# A minibinder on a DUF306 strand edge

An isoleucine stood midway along a stretch of target backbone open to strand pairing, its hydrophobic side chain flanked by polar neighbours. That site, on a DUF306 domain-containing protein from Flavobacterium, was the target of a 65-residue minibinder. All structures and changes in binding here came from prediction, not measurement.

Target sequence: MIFKKLIKKSIVLTFIVFFFSCHSKVIKEKERLLNRKWMLVEMDSIPSEILIRNNAYIDMTIKNGEASAYLGCNKFNFSYQFKNSNTFSATNIISTKMFCEETAKIEEIFAKLIPKVNSFNATKAHQLELFINEKKKMRFVAADWD

Starting binder: QIKEIYRSKEYEKLFKRALKFIKRYNLKDGEQLVFVLPNDEYEFVYVDGKLKLLHNGKIVKEEKV

Computed backbone of the complex, before any changes:
């Protein structure tokens, strides 16, 4: 009787460990799908041509939780977090301080928007959308999507 | 006092991140850095081989990179 109870508790514990291991593996794979280079194709009211012409991007491939960005001139770096399937945050934003007439406006808008972004959607294949209070502010296409 | 301690901890995180940024991108001496901070009282400048923290335009800390 005691031996059967110990086996039952061990089996239940084993299933719990398997469930956590499987859940952890799914979370890591989901995070890996988001750790891509994201080409910026829409931002606020900016004509998409300017973004595409300057090869604007956020790069999340270098280190988990750390992103770099480029919109044609200055280099950006920041911490990011994807949470709860819909929550995004970016903090500790740093950039170089070069004046580039063509890109100064889009870099200023990006720098103002990115710390305010609070949610994301990545349900469409190879696309990432960033939102401020349910309003879409940026849309990206994966650079490795061909 | 509490605000000052909090600012010191927040600024130390940003200082370490700025050092990593300089090294990762191999920035040259004399390049200026801007942090997008919650307020605009603080600024980081990379010059003379040092990362400098400015508060309202005055250097309050520096560290050799």
């Amino acid at each position: 009787m005691i031996f059967k109870k110990l086996i039952k508790k061990s089996i239940v514990l084993t299933f719990i460990v398997f469930f956590f291991s499987c859940h952890s593996k799914v979370i890591k794979e989901k995070e890996r799908l988001l750790n891509r280079k994201w080409m910026l194709v829409e931002m606020d009211s900016i004509p998409s041509e300017i973004l595409i012409r300057n090869n604007a991007y956020i790069d999340m491939t270098i280190k988990n939780g750390e992103a770099s960005a480029y919109l044609g001139c200055n280099k950006f770096n920041f911490s990011y977090q994807f949470k709860n399937s819909n929550t995004f945050s970016a903090t500790n934003i740093i950039s170089t301080k070069m004046f580039c007439e063509e890109t100064a406006k889009i870099e200023e808008i990006f720098a103002k928007l990115i710390p305010k972004v609070n949610s994301f959607n990545a349900t469409k294949a190879h696309q990432l959308e960033l939102f401020i209070n349910e309003k879409k502010k940026m849309r990206f296409v994966a650079a490795d999507w061909d | 006092q509490i605000k000052e301690i909090y600012r010191s901890k927040e600024y130390e995180k940003l200082f370490k991140r700025a050092l990593k940024f300089i090294k990762r991108y191999n920035l040259k001496d004399g390049e200026q850095l801007v942090f997008v901070l919650p307020n605009d009282e603080y600024e980081f400048v990379y010059v003379d081989g040092k990362l400098k923290l400015l508060h309202n335009g005055k250097i309050v800390k520096e560290e050799k990179v």

The binder's first strand paired with the target through backbone hydrogen bonds: Q32, V34 and V36 met target K97, S95 and I93, respectively. From the binder's first helix, F21 lay across target K75–N77 and I94–T96. Each mutant was compared with the baseline, the best design up to that point.

## The first strand and first helix

L27Q with L33V was predicted to diminish binding. Binder L27, in a loop, had rested on target T96, and strand residue L33 on I94 and T96. The mutant could not be placed reliably, but a polar glutamine and a shorter valine may have thinned this hydrophobic cover.

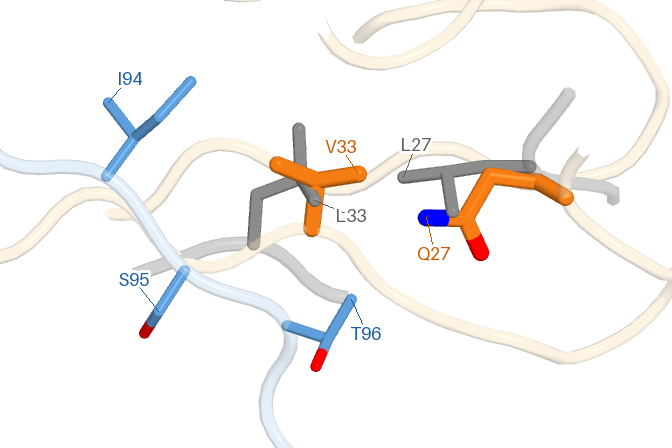
L33V and L27Q near target I94, S95 and T96, with old side chains gray, new ones orange and target residues blue. Each close-up shows one of several predicted models, with close polar atoms joined by dashes; the description keeps to bonds found in a majority of the models.

R17E with V34N left predicted affinity about the same, so the baseline stayed. On the helix, R17 had hydrogen-bonded to target N77, S79 and the N92 backbone, and packed against F78 and N92. Glutamate kept only the N92 packing. N34 preserved the backbone bond to target S95 and added contact with K97, while binder Y25 gained a bond to the target F76 backbone. These gains may have offset the losses.

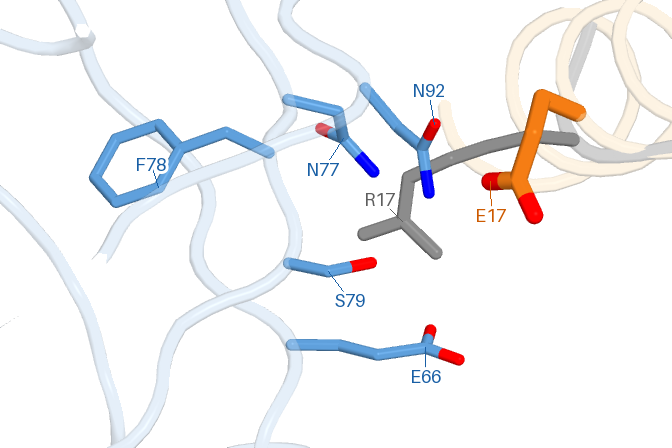
R17E with target N77, F78, S79 and N92.

The pair V34T and E43Y was expected to hurt. Tyrosine removed the charge with which E43, on the second strand, had formed a salt bridge to target K97. Threonine could in principle keep the backbone bond at 34, though no dependable pose emerged to show it.

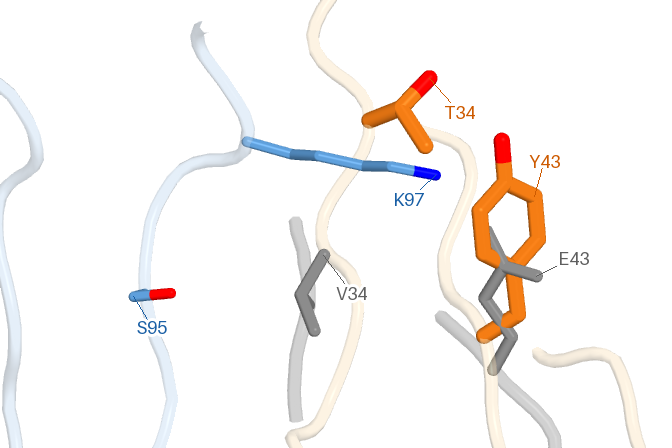
V34T and E43Y laid onto the earlier pose, beside target S95 and K97.

Combining R17L and R24S was expected to reduce affinity. Leucine could not make the side-chain hydrogen bonds of R17, and serine gave up the salt bridge from helix residue R24 to target E66. The pose was uncertain. Since position 17 had already lost those bonds in a neutral mutant, their absence alone seemed an incomplete explanation.

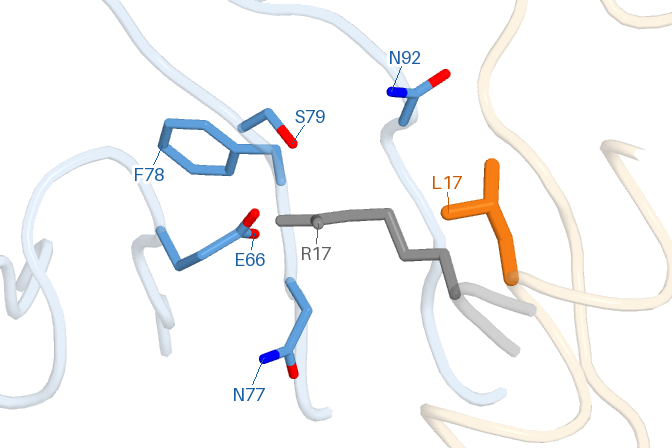
R17L with target E66, N77, S79 and N92.

R17K plus Y25F was predicted to diminish binding. Lysine kept the charge but offered fewer hydrogen-bonding options, while phenylalanine removed the hydroxyl from a helix residue lying against target K75. With no trustworthy placement, the cause stayed open.

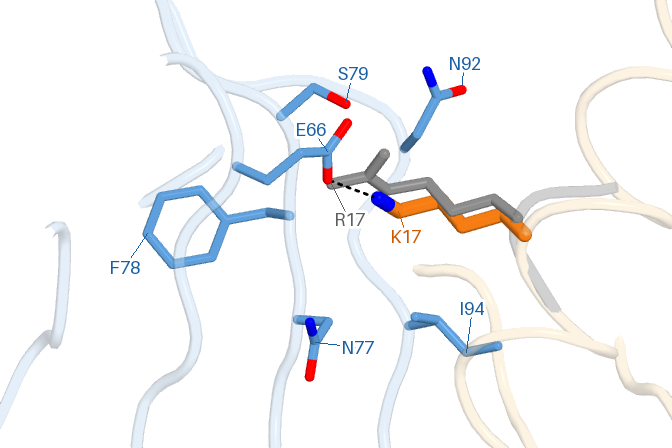
R17K with target N77, S79, N92 and I94.

## The first strand and its surroundings

N39D made no appreciable difference to predicted binding and was not kept. This loop asparagine had no steady target contact, and the mutant's pose was unresolved, so little could be learned about adding negative charge there.

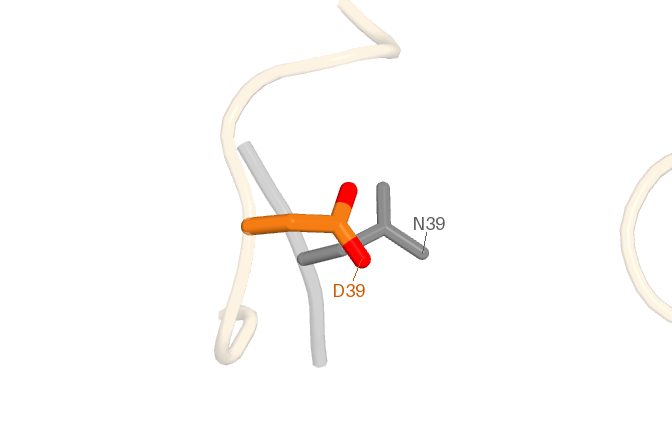
N39D laid onto the earlier pose, with no target residue close enough to draw.

R17S with V34R was predicted to boost binding greatly, and became the baseline. S17 only grazed target N92 and I94. R34 kept the backbone bond to target S95, added another hydrogen bond to it, and formed a salt bridge with E108. A long, positive side chain plausibly suited a strand position within reach of that acid, although neither mutation was tested alone.

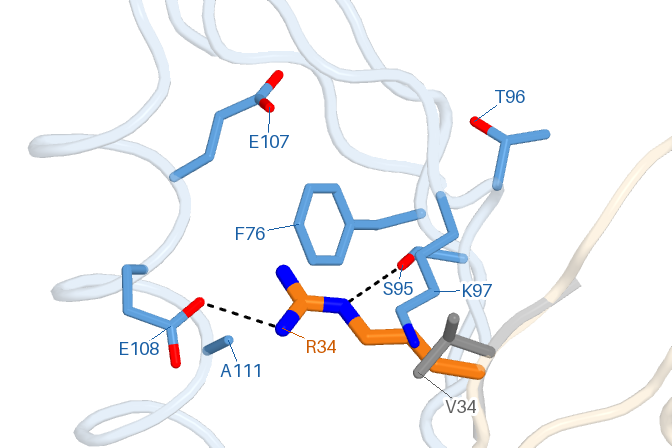
V34R with target S95, K97, E107 and E108.

R34Y with L37M was expected to hurt badly. Tyrosine could not replace the salt bridge to target E108, whereas L37, on the same strand, had merely brushed target P115. That made position 34 the likelier cause, though the mutant had no reliable pose.

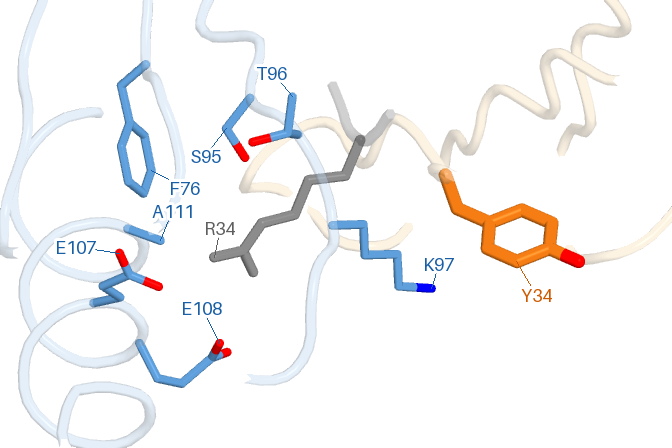
R34Y laid onto the earlier pose, near target S95 and E108.

For A18M with R34T, affinity was expected to be sharply reduced. Threonine lacked arginine's reach and charge, and methionine may have crowded a helix position where alanine just touched target I94. An uncertain pose left both ideas as inferences.

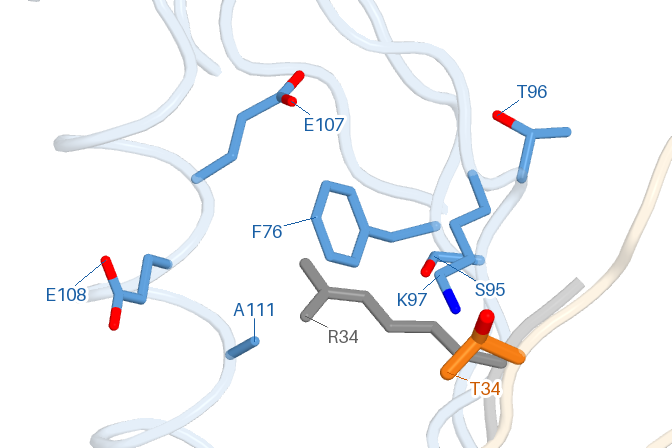
R34T with target S95, K97 and E108.

K13L and L33S together were predicted to diminish binding severely. Helix residue K13 had scarcely met target N92, but L33 had covered I94 and T96. No convincing pose was found; a small, polar serine was probably a poor substitute on that nonpolar patch.

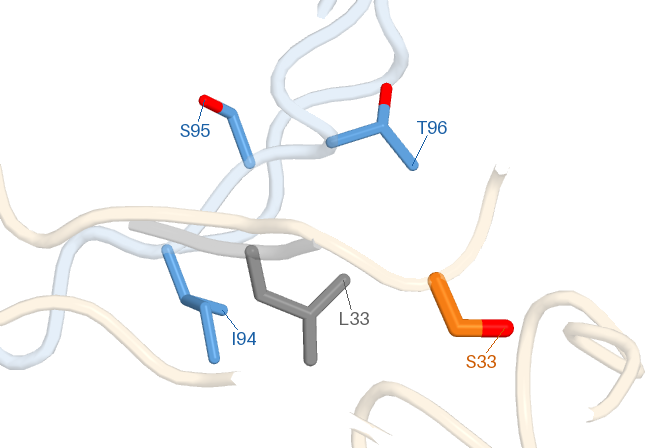
L33S laid onto the earlier pose, beside target I94, S95 and T96.

## The second strand and the helix face

E41W with F44M, both on the second strand, was expected to hurt. E41 had lightly touched target K97 and F44 had packed against I94, but neither replacement held a steady contact. Binder V36 gained target P115, while L33 lost T96, F35 lost N92, and R34 lost its extra bond to S95. The aromatic ring at 44 may have helped seat the neighbouring strand.

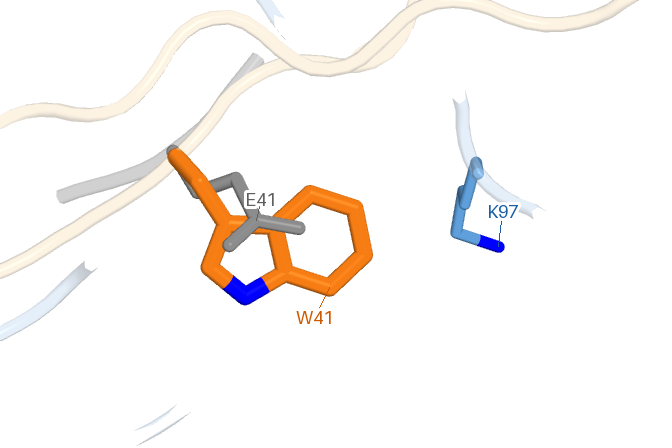
E41W beside target K97.

R24H plus Y25K was expected to reduce affinity. In this baseline R24 only skimmed target N77, while Y25 packed against K75 and N77 and hydrogen-bonded to N77. Both replacements lost contact, perhaps partly because lysine at 25 would face a like charge in target K75. The binder shifted: F21 left target K75 and N77, and K20 lost a salt bridge to E66. New contacts with target K97, P115 and K116 apparently did not compensate.

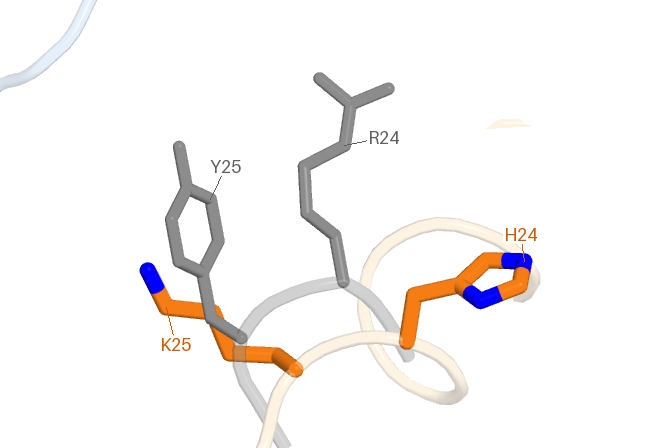
Y25K and R24H, with the old binder laid onto the new pose and no target residue close enough to draw.

K13Y with E41D was predicted to diminish binding steeply. Y13 gained packing and a hydrogen bond with target N92, while the shorter D41 lost a faint contact with K97. These contacts did not explain so large a drop.

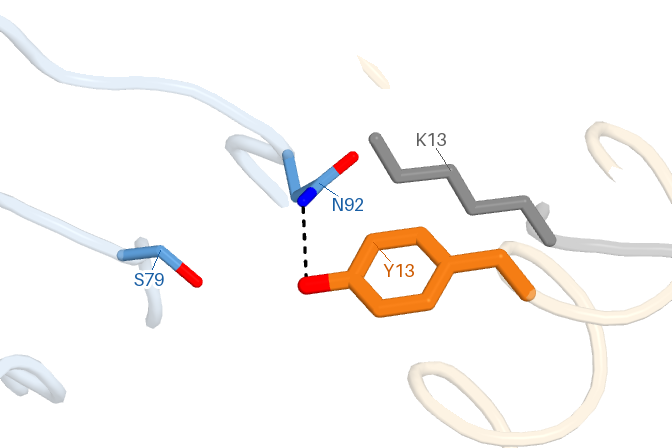
K13Y with target S79 and N92.

## Contacts around target N92 and I94

F15L with L33M was expected to enhance affinity, and both mutations were carried forward. Helix position 15 had no steady target contact before or after. M33 remained on target I94 but left T96. Binder Q32 traded its backbone bond with target K97 for another hydrogen bond to it, and V36 gained P115, while L27 lost T96 and R34 lost its extra S95 bond. Flexible methionine may have fitted the patch, or L15 may have altered the binder's own packing; the two effects could not be separated.

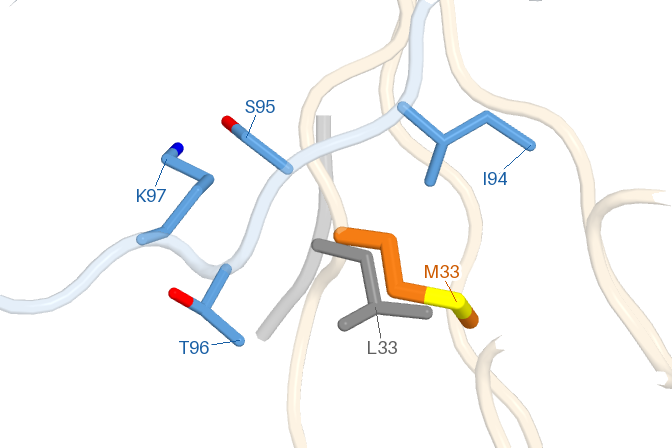
L33M with target I94, S95, T96 and K97.

L14R with V36N was expected to hurt greatly. Helix residue L14 had packed against target N92 and I94, and V36 against I93, A111 and P115. The pose was unreliable, but putting charged and polar groups on these largely nonpolar surfaces probably carried a desolvation cost.

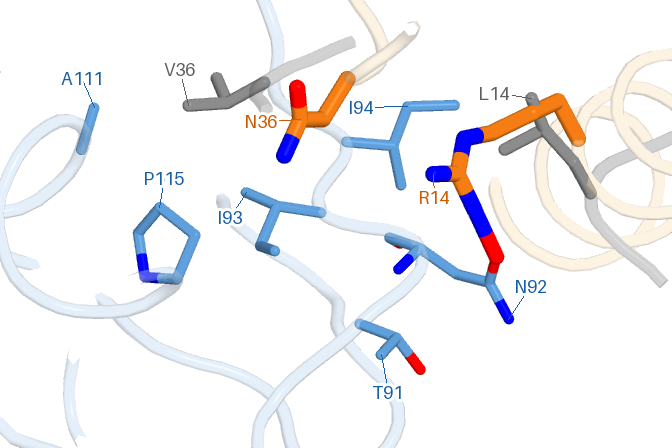
V36N and L14R with target N92, I93, I94, A111 and P115.

K13R was predicted to boost binding and joined the baseline. Arginine, like lysine, hardly touched target N92. Elsewhere, binder L27 regained target T96, Q32 its backbone bond to K97, and R34 its extra bond to S95. Meanwhile Q32 lost its other K97 bond, M33 left I94, and F35 left N92. The benefit belonged to this one mutation but appeared indirect.

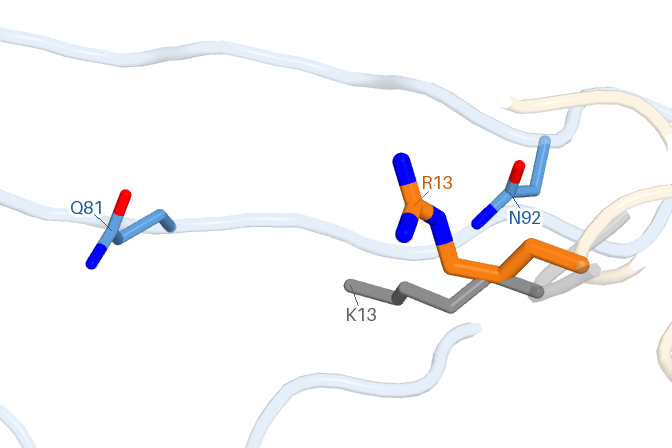
K13R with target Q81 and N92.

## The whole interface

The best design carried K13R, F15L, R17S, L33M and V34R. It had a confidently modelled interface and was expected to bind far better than the start.

Final binder: QIKEIYRSKEYERLLKSALKFIKRYNLKDGEQMRFVLPNDEYEFVYVDGKLKLLHNGKIVKEEKV

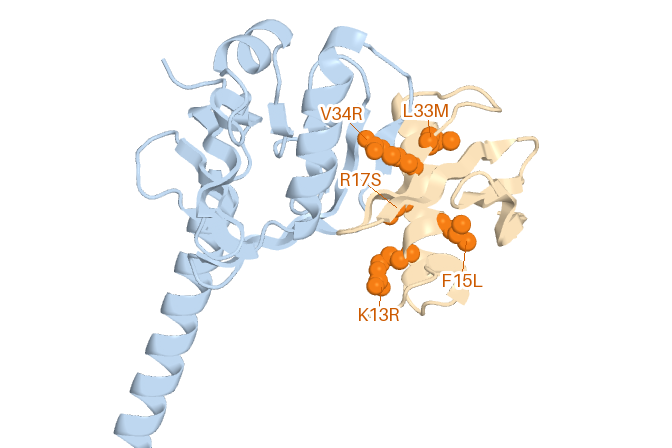
The final complex, with the target pale blue, the binder pale orange and side chains that differ from the start as orange spheres.

The predictions favored a binder strand paired through positions 32, 34 and 36 with target K97, S95 and I93. Around it, they favored hydrophobic side chains: L14 by target N92, F35 and F44 on I94, L27 and methionine or leucine at 33 by T96, and V36 against I93, A111 and P115. Binder F21 made broad aromatic contact, though it was never varied, and Y25 supplied both packing and a hydrogen bond at target N77.

Among charged residues, the predictions favored arginine at 13 and 34, although the latter's salt bridge to target E108 was absent from the final model. Glutamates at 41 and 43 complemented target K97, and binder K20 paired with E66. Serine sufficed at 17 alongside R34.

The changes to avoid, mostly seen in pairs, were shortening position 33, making the hydrophobic contacts polar, replacing Y25, and removing the charge at 34 or 43.